# Mutating an antibody Fv against a Gemmiger resolvase N-terminal domain

Target, the N-terminal domain of a Gemmiger resolvase: MPNQEKLPRAWVYARIPGDCAATRASYDACCRQAGDDGWTVVGGSIDYKGHGPLRDGYQSMLRSIKDGKVDCVYVSRMRQISGKERYLYAFFKCAMNHHVKIRTLEYSLPDRLQQYRLGKRIEAYAQRTGVPLPW

Starting Fv, heavy and light variable domains: VH: QVQLVQSGAEVKKPGASVKVSCKASGYNFPIYKMHWVRQAPGQGLEWMGYINPDGSFTKYNEKFRGKATMTSDTSASTAYMELSSLRSDDTAVYYCARSAFFDFYLDYWGQGTTVTVSS VL: DIVMTQSPSTLSASVGDRVTITCKASQDIRRSLAWYQQKPGKAPKLLISDARKLQSGVPSRFSGSGSGTEFTLTISSLQPDDFATYFCQQDRSLPLTFGQGTKLEIK

This is the structural model for those sequences.
């Protein structure tokens, strides 16, 4: 008998520039992994092209976070969120402020190293500009 | 294989200080946060704070600010926690435990270090 | 600070029983909850993260549920190795806080 808890809601985001087939495959893999981890995928978006934070799929992801529609975001690759520290900071602050967890497909040492490097970039940005850390 | 090995038990008099070590192996030490958690005899668990092992950031539970000082030595893959001005109510088991950089659940723990403060 | 309250404080059960331990948060923590097992003289061991995610190497008889303010840990068929103290911990906000523990004893 299912318990009375609300279904956990996830958003899936994928972007592998220059490779539409791989981007679709990564999106599908994120959906499967989210399901295996016990999340219900309530929405998702893909960016096949475009730059910076004005990508339509990226903006749809941010809107789902800000509107309180999801509890978790699965991204295909951490490094594809943005190449700019200002936008990485803005993304993580948005997620932290709305209590949304961020997950990736890989829990291996390379993924943990990517998380560390991303965190260090956000720390450096915050130190340089005087804004508070999102965490 | 991830291991966190802590220094041995300490018996101290009130007013002294103690420095507990936590040596990490089996993973890339600088990329994980190191937390400290205490457990008084017969009591539950209290989070004391964490340090980024590269020394870039330290966050203390307000209850332990001024009592505990967390440091690390990246070249030795070792985290340290120093308690100052010891009192009898500082008697507890002190654990180190790690978490991934963006996570705050503690996936591996040291074996604990018993600190006993008695006159 | 977010206060975590566990019930019961002590639970007596027999091998083969289904047991449930409850953890309540003083405010909405969504799914930001972990469960730990601690045997006497040993460090806690992480069982579950994100309220429901079973950690690698943890037997499937352990499961977690809940969101918001009320959470449960269930052991579907109790084994001799499962007699221990269990702690919940919220990771939504600092300071991290733990429940007071539930001691699971042999009946």
């Amino acid at each position: 008998m299912p318990n009375q808890e609300k279904l956990p809601r996830a958003w899936v985001y994928a972007r592998i520039p220059g490779d539409c087939a791989a981007t679709r495959a990564s999106y599908d893999a994120c959906c499967r992994q989210a399901g295996d981890d016990g999340w219900t995928v309530v929405g998702g978006s893909i960016d096949y092209k475009g730059h910076g934070p004005l990508r339509d799929g990226y903006q749809s992801m941010l809107r789902s976070i800000k509107d309180g529609k999801v509890d978790c975001v699965y991204v295909s690759r951490m490094r594809q969120i943005s190449g700019k520290e200002r936008y990485l900071y803005a993304f993580f602050k948005c997620a932290m402020n709305h209590h949304v967890k961020i997950r990736t497909l890989e829990y291996s040492l390379p993924d943990r190293l990517q998380q560390y490097r991303l965190g260090k970039r956000i720390e450096a940005y915050a130190q340089r500009t005087g804004v508070p850390l999102p965490w | 294989q991830v291991q966190l090995v802590q220094s041995g038990a300490e018996v101290k008099k009130p007013g002294a200080s103690v420095k507990v070590s936590c040596k990490a192996s089996g993973y890339n030490f600088p990329i994980y946060k190191m937390h400290w958690v205490r457990q008084a005899p017969g009591q539950g668990l209290e989070w004391m704070g964490y340090i980024n092992p590269d020394g870039s950031f330290t966050k203390y539970n307000e209850k332990f600010r001024g009592k505990a000082t967390m440091t690390s030595d990246t070249s030795a893959s070792t985290a340290y926690m120093e308690l100052s001005s010891l009192r009898s109510d500082d008697t507890a088991v002190y654990y180190c435990a790690r978490s991934a950089f963006f996570d705050f659940y503690l996936d591996y723990w040291g074996q604990g270090t018993t600190v006993t403060v008695s006159s | 600070d977010i206060v975590m309250t566990q019930s019961p404080s002590t639970l007596s059960a027999s091998v083969g029983d289904r047991v449930t331990i409850t953890c309540k948060a003083s405010q909405d923590i969504r799914r930001s909850l972990a469960w730990y097992q601690q045997k006497p003289g040993k460090a806690p061991k992480l069982l579950i993260s994100d309220a429901r995610k079973l950690q690698s190497g943890v037997p499937s008889r352990f499961s977690g549920s809940g969101s918001g303010t009320e959470f449960t840990l269930t052991i579907s068929s109790l084994q001799p190795d499962d007699f221990a103290t269990y702690f919940c911990q919220q990771d939504r906000s600092l300071p991290l806080t733990f429940g007071q523990g539930t001691k699971l004893e042999i009946k």

The site spans helices, strands and loops of the target. It offers hydrophobic side chains (W39, M78, F92, Y116, W135), basic ones (K101, R103, R112, K120) and acidic ones (D37, D71, E123).

All structures and binding outcomes here are computational estimates, and none has been measured. Numbering runs sequentially along each chain, and antibody residues are labelled heavy or light. Each variant is built on and compared with the parent, the best design so far. The starting Fv cannot be placed reliably on the target, so its contacts are unknown.

## Variant 1: heavy S56D + heavy F101L

A CDR-H2 serine becomes aspartate, and a CDR-H3 phenylalanine becomes leucine. Predicted status of the pair: affinity diminished versus the parent. With no dependable pose, the added charge and the lost ring cannot be judged separately. Neither mutation is kept.

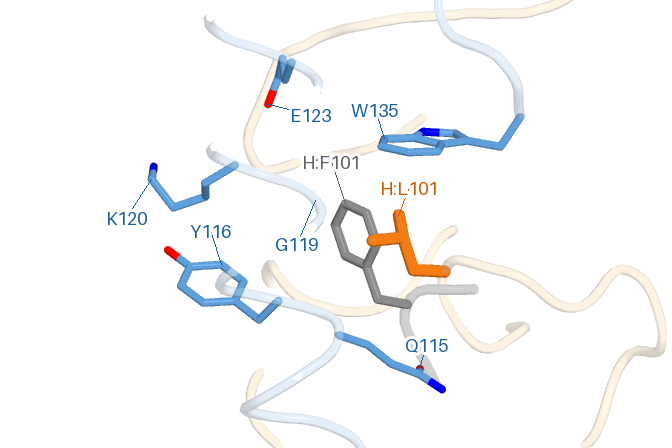
Heavy F101L is shown with the old side chain in gray, the new one in orange, and target residues including Y116, E123 and W135 in blue. Here and below, any dashes link polar atoms that lie close in one sampled model; a bond that most other predictions lack is treated as absent in the text.

## Variant 2: heavy F102I

The next CDR-H3 phenylalanine becomes isoleucine. The computed binding call is a loss, and the parent stays. Placement remains uncertain, but since isoleucine is also hydrophobic, the size or flat shape of the ring may matter.

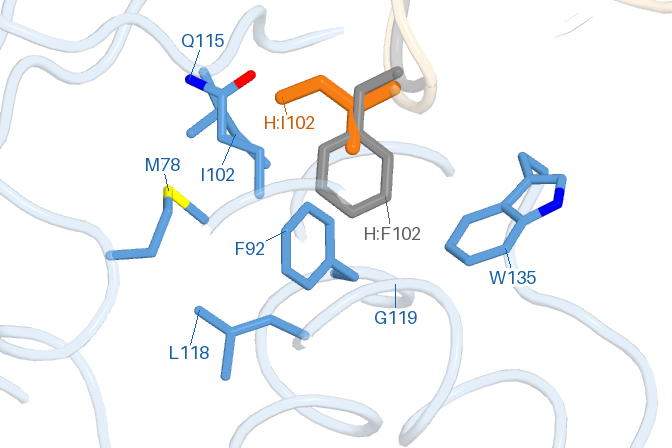
Heavy F102I is shown with target M78, F92, Q115 and W135.

## Variant 3: heavy D103G

Glycine replaces a CDR-H3 aspartate. For the Fv in complex with the target, this is modelled as an affinity-reducing change and is dropped. No contacts can be assigned, though losing the carboxylate or loosening the loop could each be costly.

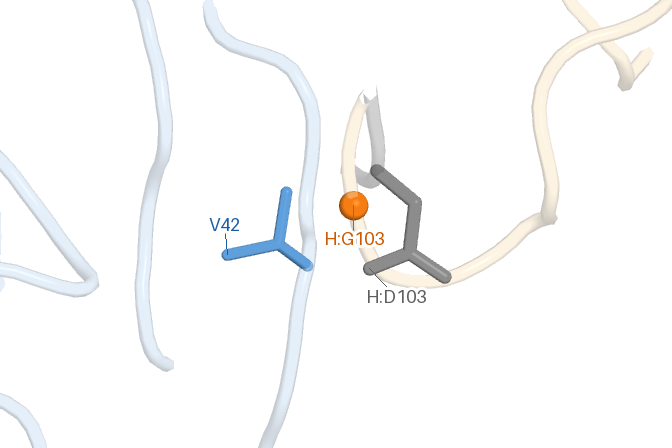
Heavy D103G is shown with target V42, with the parent overlaid on the variant's pose.

## Variant 4: light S32Y

A small CDR-L1 serine becomes a bulky tyrosine. Predicted affinity, with the parent as reference, decreases, so serine stays. The ring may be hard to accommodate, but there is no trustworthy structure to check this against.

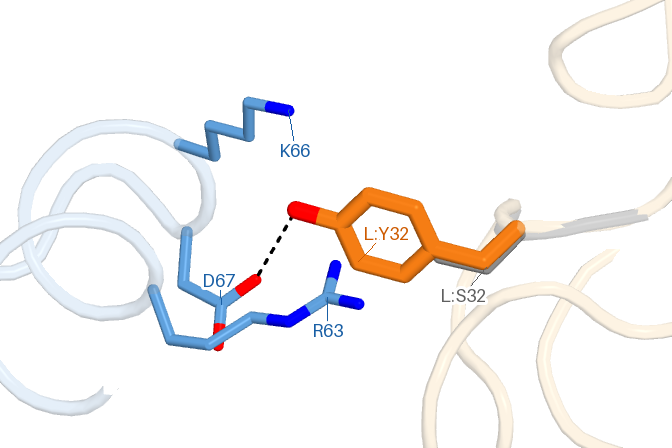
Light S32Y is shown with target R63, K66 and D67, with the parent overlaid on the variant's pose.

## Variant 5: heavy F101S

This mutation trades the CDR-H3 ring for a short polar side chain. The variant is expected to bind less tightly than the parent and is set aside. Lost hydrophobic surface is a plausible cause, although the binding geometry is unresolved.

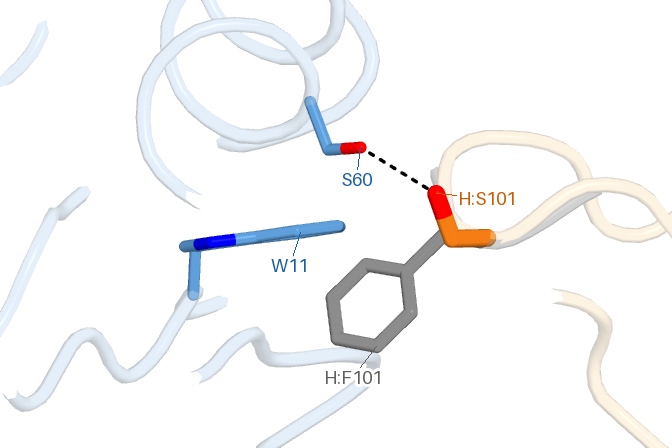
Heavy F101S is shown with target W11 and S60, with the parent superimposed on the variant's pose.

## Variant 6: heavy Y50N + heavy F102H

Two aromatic residues, in CDR-H2 and CDR-H3, become smaller and more polar. Modelled status: affinity diminished relative to the parent, which is retained. The contacts are again undefined, and either mutation could be responsible.

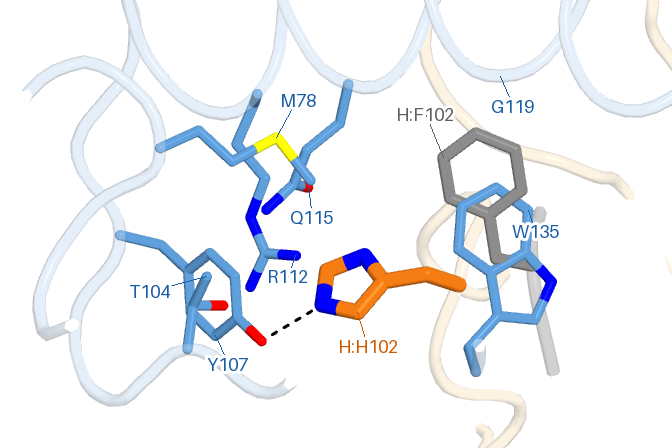
Heavy F102H is shown with target M78, Y107, R112 and W135.

## Variant 7: heavy F101L

The leucine mutation from variant 1 now appears alone. The predicted binding call is a loss, so phenylalanine stays. There is no firm pose, but with both leucine and serine falling short, this position seems to prefer a large aromatic side chain.

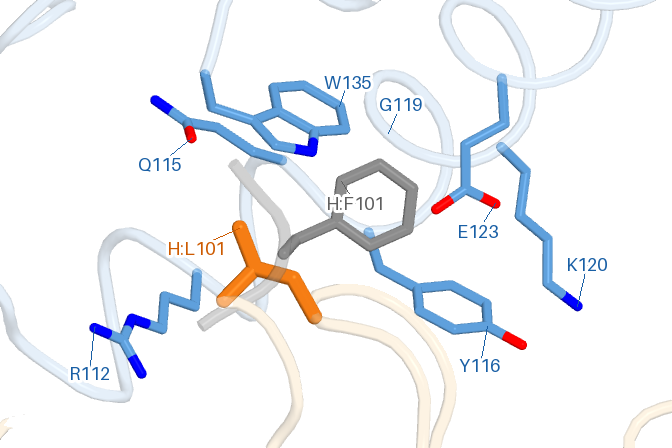
Heavy F101L is shown with target Y116, G119, E123 and W135.

## Variant 8: light R31M

A CDR-L1 arginine with no assignable contacts becomes methionine. In the modelled complex this is a strongly affinity-enhancing change, and the variant becomes the parent.

The Fv now has a well-defined pose, with light M31 resting against target P8 and W39. Proline and tryptophan present largely nonpolar rings. A flexible, uncharged methionine can probably cover them without the cost of stripping water from a charged arginine.

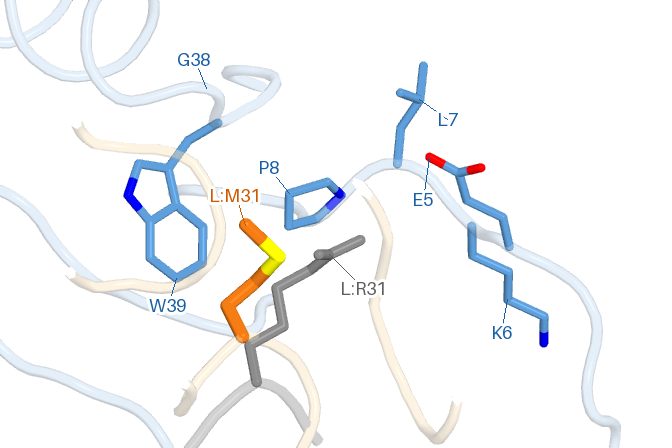
Light R31M is shown with target K6, P8 and W39.

## Variant 9: light D91I

Isoleucine replaces a CDR-L3 aspartate that forms a salt bridge with target K101. Computed affinity is roughly maintained, and the parent stays.

Light I91 only grazes target K101. Elsewhere, heavy K33 and Y50 gain polar bonds to target E123, and heavy D54 meets target Y116. Heavy S56 loses its hydrogen bond to target K120, while heavy A100 and F101 lose packing against target R112 and W135, respectively. These gains and losses may cancel.

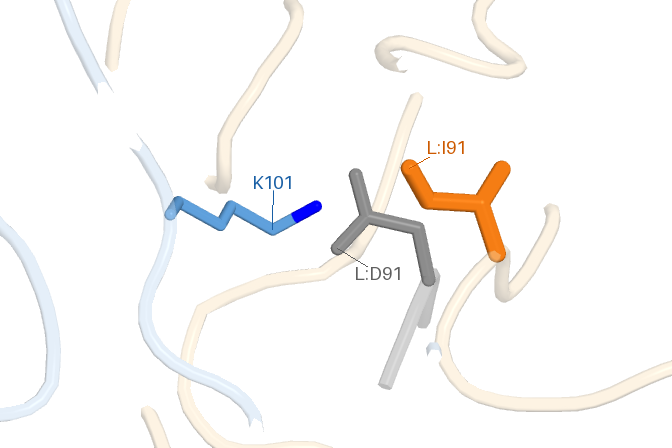
Light D91I is shown with target K101.

## Variant 10: light R92T

Threonine replaces a CDR-L3 arginine that lies against target H99 and hydrogen-bonds to it. The variant is predicted to bind far more tightly than the parent and takes its place.

Light T92 keeps both interactions. Heavy K33 gains a salt bridge with target E123, heavy Y50 gains hydrogen bonds to target E123 and W135, and heavy S56 loses its bond to target K120. Threonine may do the same local job with less flexibility to give up and less positive charge facing a site rich in basic residues. The contacts alone do not explain the size of the gain, since the bonds to target E123 also appear in variant 9.

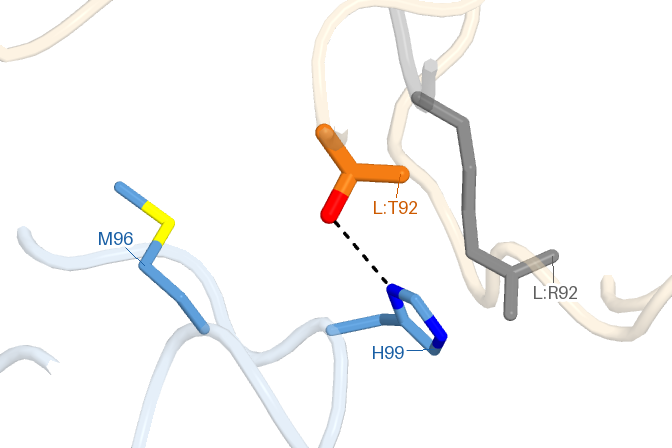
Light R92T is shown with target M96 and H99.

## Variant 11: light Q27D

Aspartate replaces a CDR-L1 glutamine that just brushes target H99. Predicted status: affinity about the same as in the parent, which stays. Light D27 has no persistent target contact, suggesting that this position is too peripheral for the swap to matter.

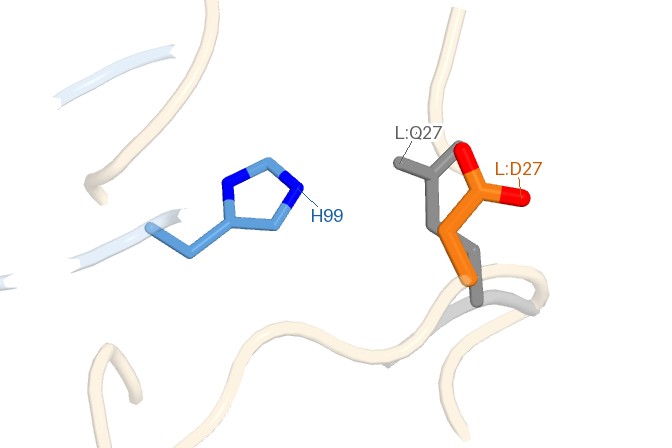
Light Q27D is shown with target H99.

## Variant 12: heavy F102S

Serine replaces the CDR-H3 phenylalanine that, in this parent, nestles among target M78, F92, Q115, L118, G119, I122 and W135. The computed binding call is a large loss, and the mutation is dropped.

Heavy S102 makes no lasting contact, and the Fv shifts on the target. Packing is also lost between heavy Y32 and target R112, heavy F57 and target Q127, and light R30 and target D71. The ring likely anchors the Fv in a mostly hydrophobic pocket. That reading also fits the earlier losses with isoleucine and histidine, although histidine is never tested alone.

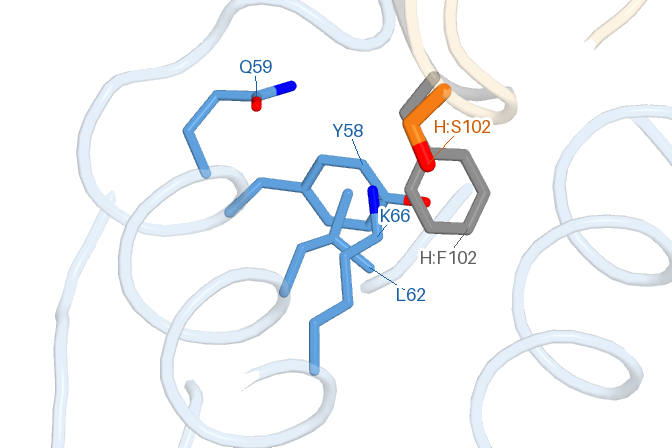
Heavy F102S is shown with target Y58, Q59, L62 and K66, with the parent overlaid on the variant's pose.

## Variant 13: heavy N52A

Alanine replaces a CDR-H2 asparagine that hydrogen-bonds to target E123. For the complex, this is predicted to be an essentially affinity-neutral change, and the parent stays.

Heavy A52 has no stable contact with the target. Heavy K33 and Y50 also lose the bonds gained in variant 10, while heavy S56 regains its hydrogen bond to target K120 and light D91 adds a backbone hydrogen bond with target K101. These polar contacts appear to be exchangeable at little net cost.

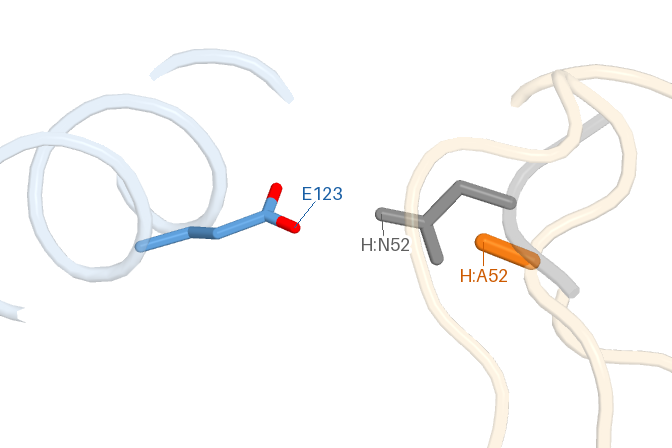
Heavy N52A is shown with target E123.

## Variant 14: heavy P30I + heavy A100E

Isoleucine replaces a CDR-H1 proline that scarcely reaches target Y116, and glutamate replaces a CDR-H3 alanine that sits against target R112. Predicted affinity, relative to the parent, increases, and both mutations are carried forward.

Heavy I30 packs against target Y116, and heavy E100 forms a salt bridge with target R112. In exchange, heavy I31 and Y32 lose packing against target L113 and R112, respectively, and heavy Y50 loses its hydrogen bond to target E123. Fuller coverage of the tyrosine and a charge partner for the arginine are both plausible benefits, but their contributions cannot be separated.

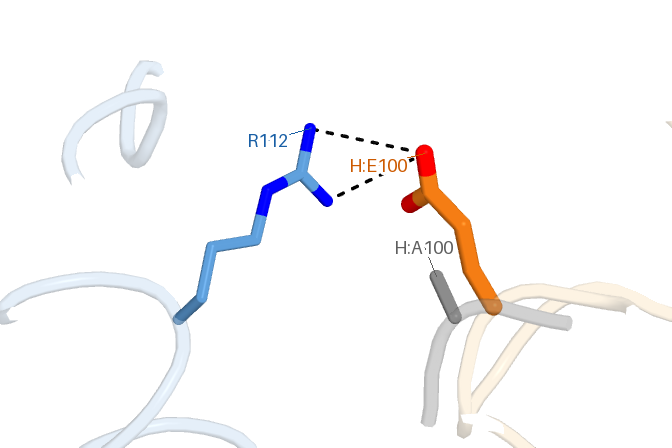
Heavy A100E is shown with target R112.

## The final design

The best design overall is variant 14, carrying heavy P30I + heavy A100E + light R31M + light R92T. It is predicted to bind far better than the starting Fv, and its interface is modelled with confidence.

Final sequence: VH: QVQLVQSGAEVKKPGASVKVSCKASGYNFIIYKMHWVRQAPGQGLEWMGYINPDGSFTKYNEKFRGKATMTSDTSASTAYMELSSLRSDDTAVYYCARSEFFDFYLDYWGQGTTVTVSS VL: DIVMTQSPSTLSASVGDRVTITCKASQDIRMSLAWYQQKPGKAPKLLISDARKLQSGVPSRFSGSGSGTEFTLTISSLQPDDFATYFCQQDTSLPLTFGQGTKLEIK

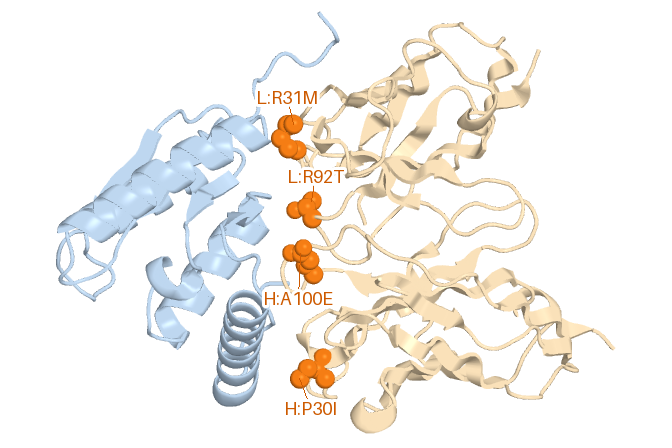
The final complex is shown with the target in pale blue, the Fv in pale orange, and the side chains that differ from the start as orange spheres.

## What this target wants from a binder

The predictions favor an aromatic CDR-H3. Heavy F102 sits among target M78, F92 and W135, heavy F101 lies along target Y116, G119 and E123, and heavy F104 and light L94 add packing against target W135. Nonpolar side chains also suit the target's other rings: light M31 covers target P8 and W39, and heavy I30, tested only alongside heavy E100, covers target Y116.

Around this packing, the models favor complementary charge. Heavy E100 pairs with target R112, heavy D103 and light D50 with target R103, and heavy D54 with target K120. Heavy K33, light R30 and light K53 meet target E123, D71 and D37, respectively. At target H99, the short, neutral light T92 is preferred to arginine. Light Q27, light D91 and heavy N52 each tolerate the one replacement tried, so a modelled polar bond is not necessarily an essential one.

The predictions argue against replacing the rings of heavy F101 or F102, and against glycine at heavy 103, tyrosine at light 32, and arginine at light 31 or light 92.